# Editing a nanobody against an Aeromonas STAS-like domain-containing protein

Target sequence: MKKKIAISELIGRNAISMASGNKLYNEMKYLINEDIHLVIDFTGVEYYASPFFNSSFGLLLKDISIERLKSHVTIDAMNDTGRSLLNLVIDNAITFYKNKDTITKIISDHQE

Starting nanobody, numbered sequentially like the target: EVQLVESGGGLVQAGGSLRLSCVASGIDISYSNMAWYRQPPGNERDWVATIGVFFDTYADSVKGRFTVSRDNAKNTLYLQMNSLEPEDTATYYCWDKRNGIWGQGTLVTVSS

Predicted starting complex, target first:
Amino acid sequence: MKKKIAISELIGRNAISMASGNKLYNEMKYLINEDIHLVIDFTGVEYYASPFFNSSFGLLLKDISIERLKSHVTIDAMNDTGRSLLNLVIDNAITFYKNKDTITKIISDHQE
Amino acid sequence: EVQLVESGGGLVQAGGSLRLSCVASGIDISYSNMAWYRQPPGNERDWVATIGVFFDTYADSVKGRFTVSRDNAKNTLYLQMNSLEPEDTATYYCWDKRNGIWGQGTLVTVSS
């Protein structure tokens, strides 16, 4: 089943703030947990900044694997600035959460 | 240990095509941001293209002529170069941003 999220209807034309990113995060987290495929449409979005992506796609990778995110999300109408920022944020988030998982596993392996 | 090995360079006439390969070992590149850079003789390394989880991005000078791709089963990044010009003459490097690792490079020479 697919559901479309119109970013301009959710947050307007500015994808720049943590608060706007958290709104998208909450929508995505709920729907992906329900195994729904998302079409995230950036039509009408003019400005992009890293805080928006860090608090949405980046934060989502805390609990959702990159494989699951890629299989459940299609992104439309994002401009070159947004595309470059998203690439950066996803790469940084994967690295950040991979390091946390390694540390957590080491600790739990030593508690037996 | 992580290694990137480029191949496929050579001498080609203007208007021709080449496909470069970058074989990765010691890492899984399936969801990594990987990039191609090039260093023309006597110049600095210039960014050429990035392959990301959701989007590929290109330098303006290569848009429409170059295409990045990856084969996850072979753990290999590709650069398809069409409509080559003498200005494309350079040593081409693949780059793994996450680990900070460069390949050794492969020389492409485009003659008139």

Every structure here, and every gain, loss or tie in binding, is computed rather than measured.

## 1. Y31R, S32T and T57G

In the binder's CDR1, Y31 rests against target I66, E67 and K70, while S32 has no steady contact. T57 in CDR2 meets target R83. Would Y31R, S32T and T57G make the binder better? Probably not; it looks worse, so the starting design stays.

R31 forms a salt bridge with E67 but leaves I66 and K70, T32 grazes target I94, and G57 loses R83. Binder V53 also loses its backbone hydrogen bond to K70. These losses may outweigh the new charge pair.

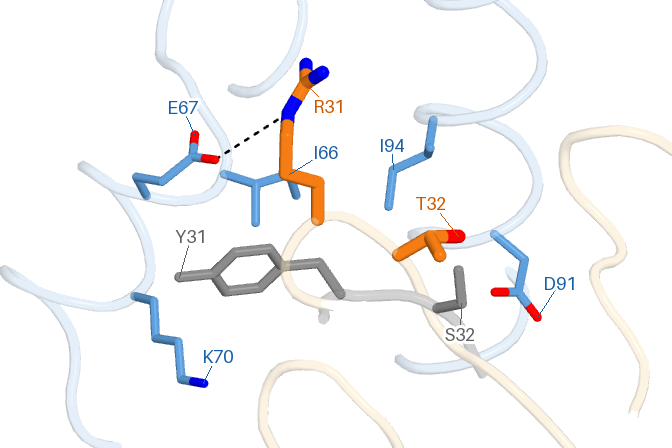
Y31R and S32T near target I66, E67, K70, D91 and I94, with old side chains gray, new ones orange and target residues blue. The close-ups each come from a single predicted structure, whose polar contacts are dashed; the text follows the consensus of the predictions, so the two can differ.

## 2. S32T, F54G and F55I

In CDR2, binder F54 lies among target L69, K70, V73, I75, L86 and I90, and F55 meets I75, M78, R83 and L86. Do S32T, F54G and F55I bring about stronger binding? No, predicted binding weakens sharply.

No reliable pose emerges. Removing both rings plausibly leaves this largely hydrophobic patch unfilled.

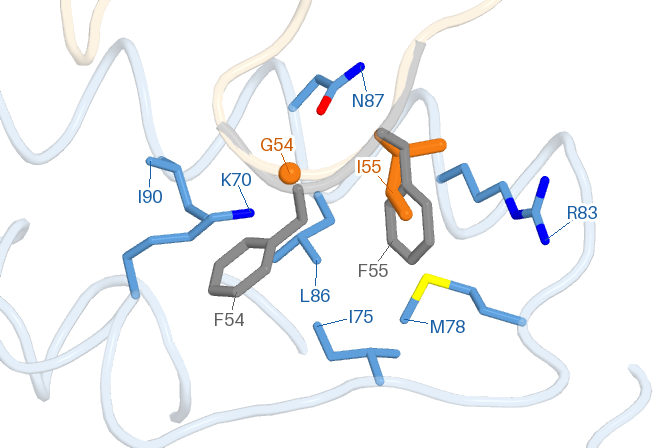
F54G and F55I laid onto the earlier pose, near target K70, I75, M78, R83, L86 and N87.

## 3. S32T, T50N and F55M

Binder T50 in CDR2 only brushes target N87, to which F55 makes a backbone hydrogen bond. Is binding preserved with S32T, T50N and F55M? No, it is predicted to fall steeply.

M55 keeps that bond, I75 and R83, but loses M78 and L86. Neither T32 nor N50 holds a contact. A flexible chain may fill this site less well than a ring, though the edits are not separated.

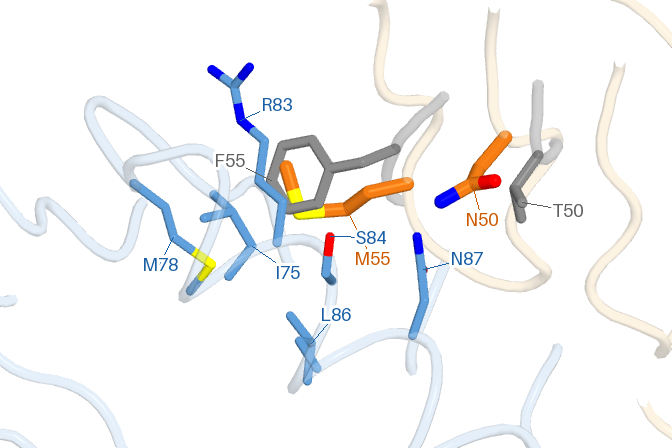
F55M and T50N near target I75, M78, R83, S84, L86 and N87.

## 4. K97R

Binder K97 in CDR3 just reaches target L88 and D91. Does K97R damage binding? It doesn't; predicted binding improves, and this becomes the best design so far.

R97 lies against L88, forms a salt bridge with D91 and hydrogen-bonds to N92. Arginine's longer reach and broad guanidinium group probably let it engage these helix residues together.

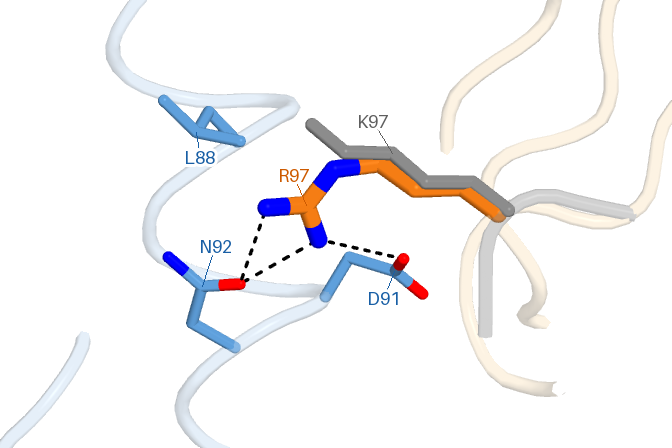
K97R beside target L88, D91 and N92.

## 5. Y31F

Binder Y31 lies along target I66, E67 and K70. Is Y31F a gain, a loss or a wash? A predicted wash, so Y31 stays.

F31 touches the same residues, suggesting that the ring does the work and the hydroxyl adds little.

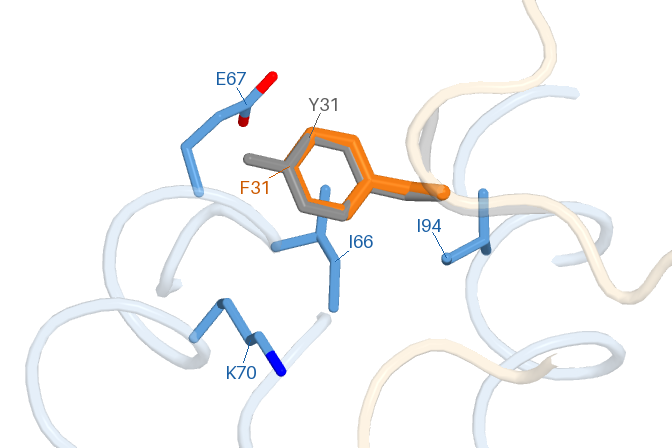
Y31F near target I66, E67, K70 and I94.

## 6. Y31K

The binder's Y31 ring covers a helical surface that includes the acidic target E67. Can Y31K be regarded as beneficial? No, it is predicted to be highly detrimental.

K31 pairs with E67 but gives up I66 and K70, and binder V53 again loses its bond to K70. An exposed salt bridge seems a poor trade for aromatic packing.

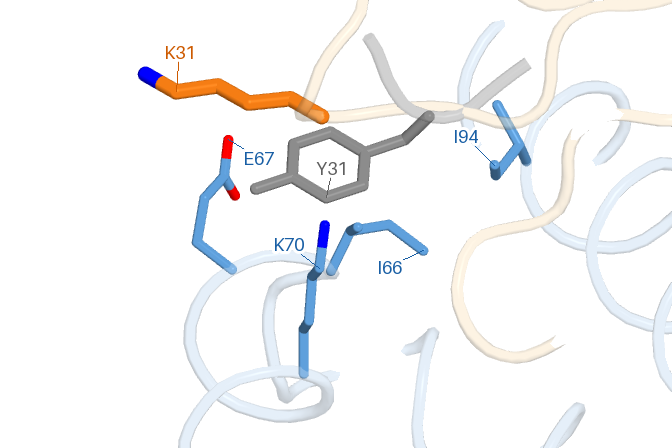
Y31K near target I66, E67, K70 and I94.

## 7. T57N, R97K and N99R

Binder T57 now skims target R83, S84 and N87, R97 engages L88, D91 and N92, and N99 in CDR3 has no steady partner. Would T57N, R97K and N99R make the binder better? Probably not; it looks far worse.

N57 still only skims the surface, R99 finds no partner, and K97 loses the salt bridge and hydrogen bond. Undoing K97R likely explains part of the drop.

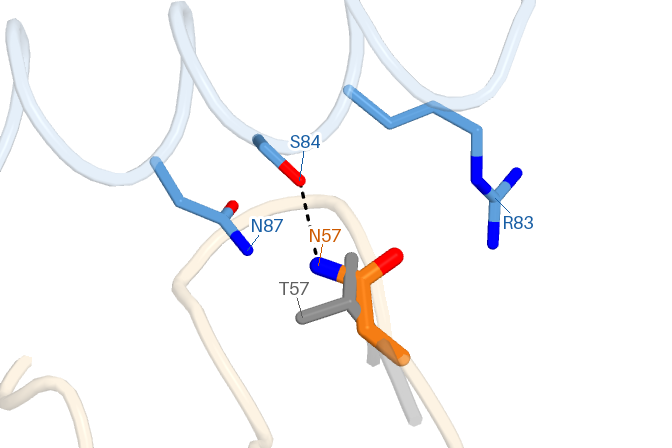
T57N near target R83, S84 and N87.

## 8. T50V, R97F and R98K

Binder R97 and R98 both pair with target D91, R98 also meets I94, and T50 brushes N87. Do T50V, R97F and R98K strengthen binding? No, modelled binding weakens.

V50 settles against N87, F97 touches D91, and K98 keeps I94, but both salt bridges disappear. Leaving D91 without a charged partner is a plausible cost.

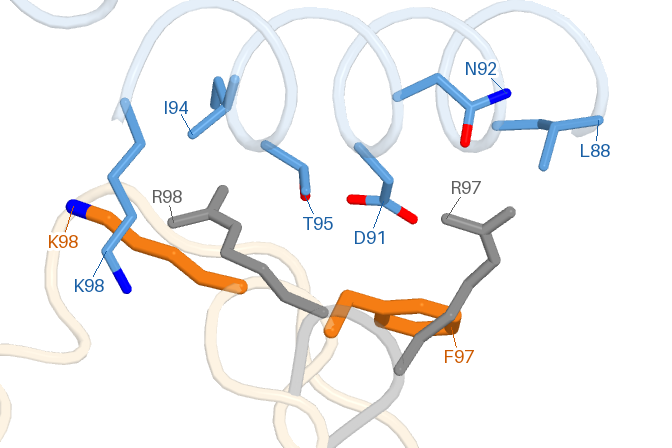
R97F and R98K near target L88, D91, N92, I94, T95 and K98.

## 9. G52Y

Binder G52 in CDR2 makes only faint contact with target N87. Is binding preserved in the G52Y variant? No, it is predicted to be greatly reduced.

Y52 reaches N87 and I90 and hydrogen-bonds to D91. However, binder N33, V53 and F54 lose N87, I90 and L86, respectively. The bulky ring probably pushes its neighbours out of place.

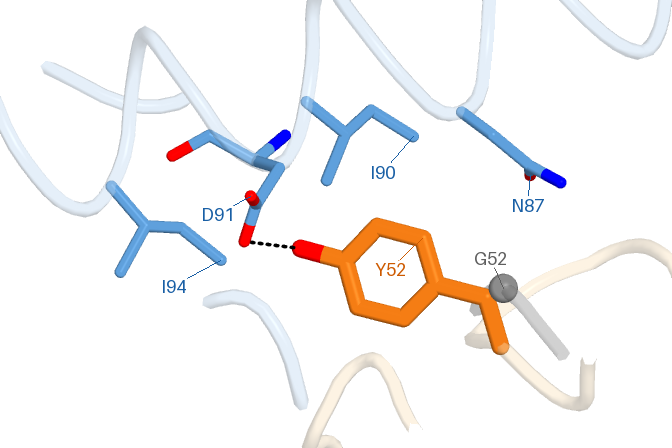
G52Y near target N87, I90, D91 and I94.

## 10. N33L

Binder N33 in CDR1 sits against target N87 and D91. Does N33L damage binding? It doesn't; computed binding improves, and the edit is carried forward.

L33 keeps both neighbours and adds target L88. Leucine against leucine offers hydrophobic contact that polar asparagine cannot, which likely explains the gain.

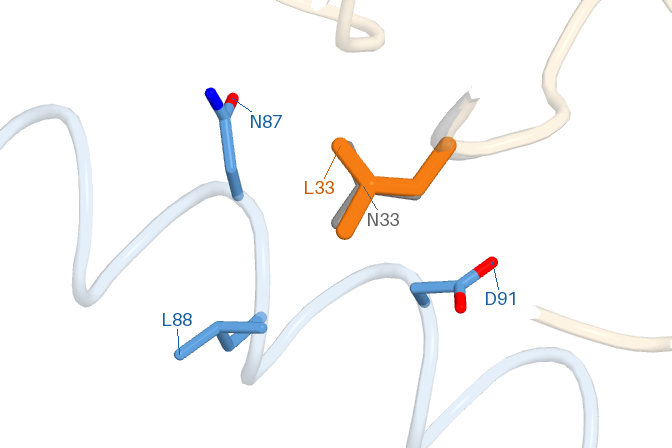
N33L beside target N87, L88 and D91.

## 11. L33I

Binder L33 spans target N87, L88 and D91. Is L33I a gain, a loss or a wash? A predicted loss.

I33 touches the same residues and makes a backbone hydrogen bond to D91, while binder V53 loses packing against K70. The contacts do not clearly explain the result; branching nearer the backbone may fit less well.

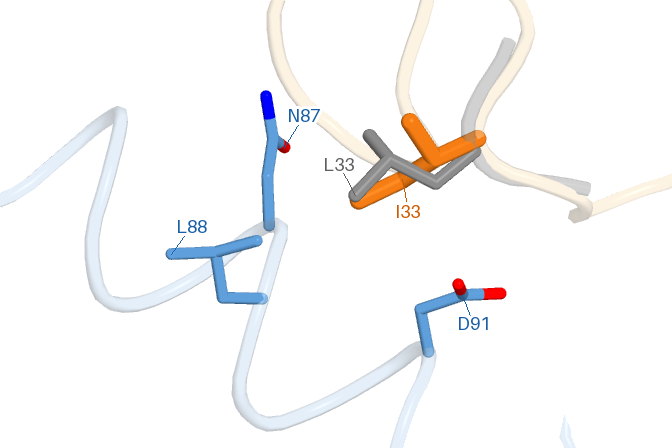
L33I beside target N87, L88 and D91.

## 12. Y31F, D56E and T57L

Binder Y31 meets target I66, E67 and K70, D56 in CDR2 has no steady contact, and T57 skims R83, S84 and N87. Can Y31F, D56E and T57L be regarded as beneficial? Yes, by prediction, and all three join the best design so far.

L57 nestles against D80, R83 and S84, F31 keeps I66 and E67, and E56 makes no steady contact. The fuller packing at 57 may help, but no variant isolates it.

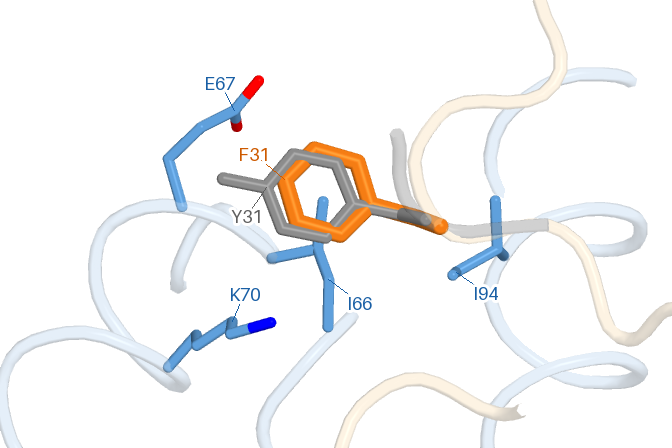
Y31F near target I66, E67, K70 and I94.

## 13. F54D

Binder F54 sits among target L69, K70, V73, I75 and I90. Would F54D make the binder better? Probably not; it looks far worse.

The complex can no longer be placed with confidence. A small, charged side chain is costly to bury and probably cannot replace the ring among these mostly hydrophobic residues.

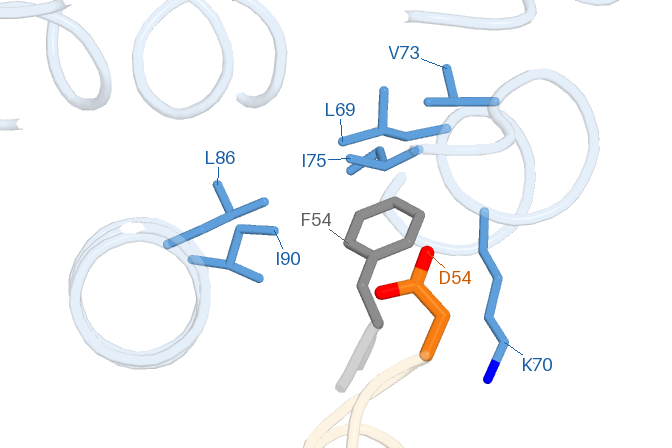
F54D laid onto the earlier pose, near target L69, K70, V73, I75, L86 and I90.

## 14. L33S

Binder L33 contacts target N87, L88 and D91, with a backbone hydrogen bond to D91. Does L33S bring about stronger binding? No, predicted binding weakens.

S33 keeps D91 and the bond but loses N87 and L88. Serine is apparently too short to cover this stretch of helix.

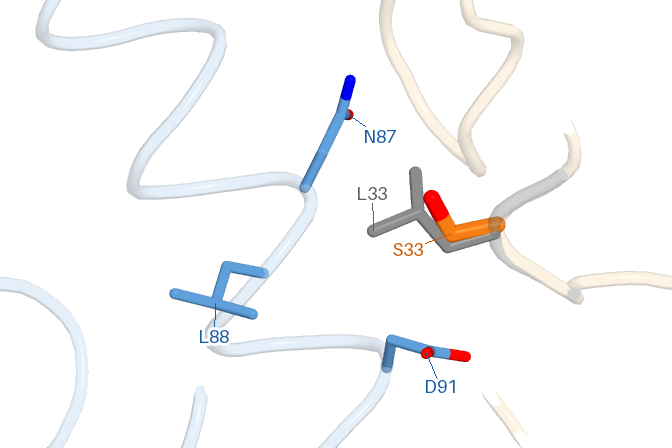
L33S near target N87, L88 and D91.

## 15. F31Y

Binder F31 rests against target I66 and E67. Is binding preserved in the F31Y variant? Yes, it is essentially preserved in the prediction, and F31 stays.

Y31 makes the same contacts. The hydroxyl again seems unimportant, which points to D56E, T57L or both as the source of the gain in variant 12.

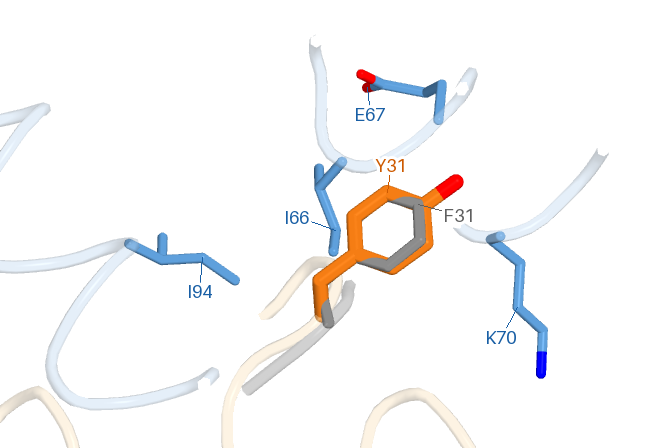
F31Y near target I66, E67, K70 and I94.

## 16. L33S, F55P and R98S

Binder L33 covers target N87, L88 and D91, F55 meets I75, M78 and R83, and R98 engages D91 and I94. Do L33S, F55P and R98S damage binding? They do; predicted binding suffers badly.

No dependable pose is found. Hydrophobic bulk and a charge vanish together, and proline may distort CDR2, so no single edit can take all the blame.

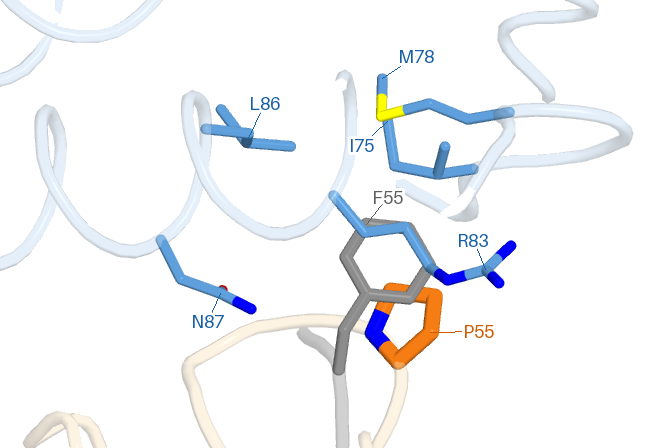
F55P near target I75, M78, R83, L86 and N87.

## 17. F55R

The binder's F55 ring lies against target I75, M78 and R83. Is F55R a gain, a loss or a wash? A computed loss.

R55 hydrogen-bonds to the backbone of I75, but loses M78 and brings a positive charge close to R83. Repulsion and poorer packing probably outweigh the new bond.

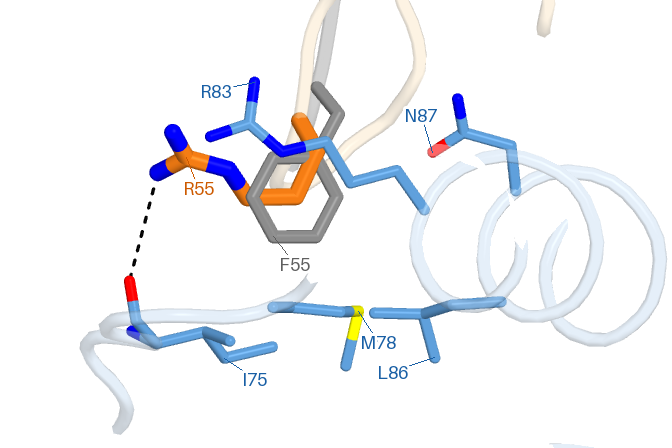
F55R near target I75, M78, R83, L86 and N87.

## 18. F54W

Binder F54 occupies the patch formed by target L69, K70, V73, I75 and I90. Can F54W be regarded as beneficial? No, it is predicted to be inconsequential, so F54 stays.

W54 keeps those contacts, reaches target F57 and hydrogen-bonds to the backbone of V73. The site seems to accept a larger ring, though the contacts do not explain why nothing is gained.

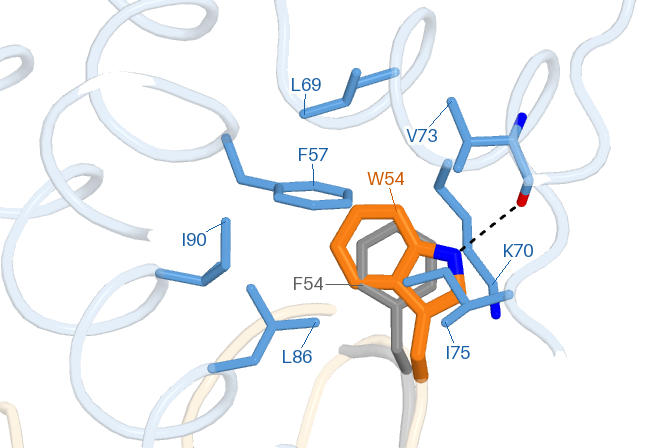
F54W among target F57, L69, K70, V73, I75, L86 and I90.

## 19. F31Y, G52R and F55Y

Binder F31 meets target I66 and E67, G52 grazes N87, and F55 touches I75, M78 and R83 while bonding to N87. Would F31Y, G52R and F55Y make the binder better? Probably not; it looks far worse.

Y31 keeps its contacts and R52 presses against N87, but Y55 loses M78 and the N87 bond, and binder L33 loses N87 and L88. Since F31Y alone is neutral, crowding at 52, the hydroxyl at 55 or both are the likely causes.

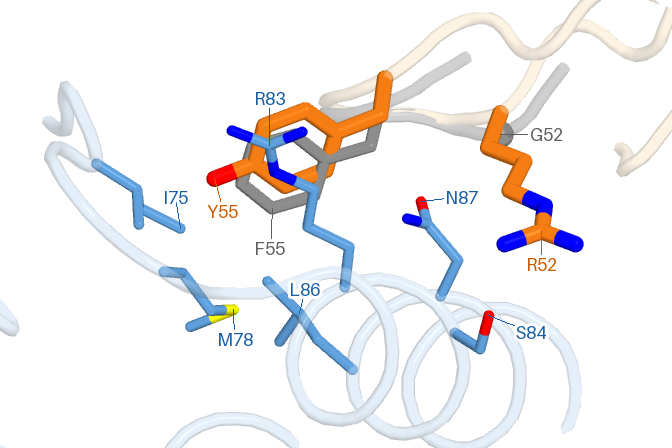
F55Y and G52R near target I75, M78, R83, S84, L86 and N87.

## What this target wants from a binder

The best design overall is variant 12, which carries Y31F, N33L, D56E, T57L and K97R. It has a confidently modelled interface and is predicted to bind far better than the start.

Final sequence: EVQLVESGGGLVQAGGSLRLSCVASGIDISFSLMAWYRQPPGNERDWVATIGVFFELYADSVKGRFTVSRDNAKNTLYLQMNSLEPEDTATYYCWDRRNGIWGQGTLVTVSS

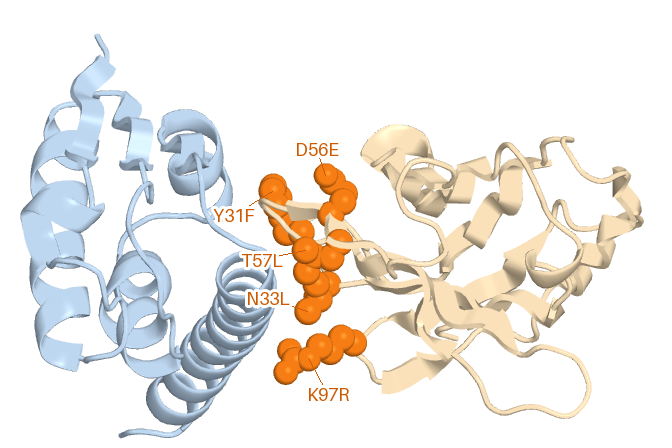
The final complex, with the target pale blue, the binder pale orange and side chains that differ from the start as orange spheres.

The predictions favor an aromatic core in CDR2: phenylalanine or tryptophan at binder position 54, against target L69, V73, I75 and I90, and phenylalanine at 55, against I75, M78 and R83. In CDR1, they favor phenylalanine or tyrosine at 31, over target I66 and E67, and leucine at 33, reaching L88.

Around target D91, they favor arginine at binder 97, alongside the original R98. Binder E56 and L57 are favored together, with L57 against target D80, R83 and S84. The binder's V53, bonded to target K70, and framework K63, paired with target D80, also contribute contacts but are never edited.

The predictions argue against bulk at binder 52, positive charge at 31 or 55, aspartate at 54, and serine or isoleucine at 33. On this surface, a new salt bridge or hydrogen bond is not expected to repay the loss of existing packing.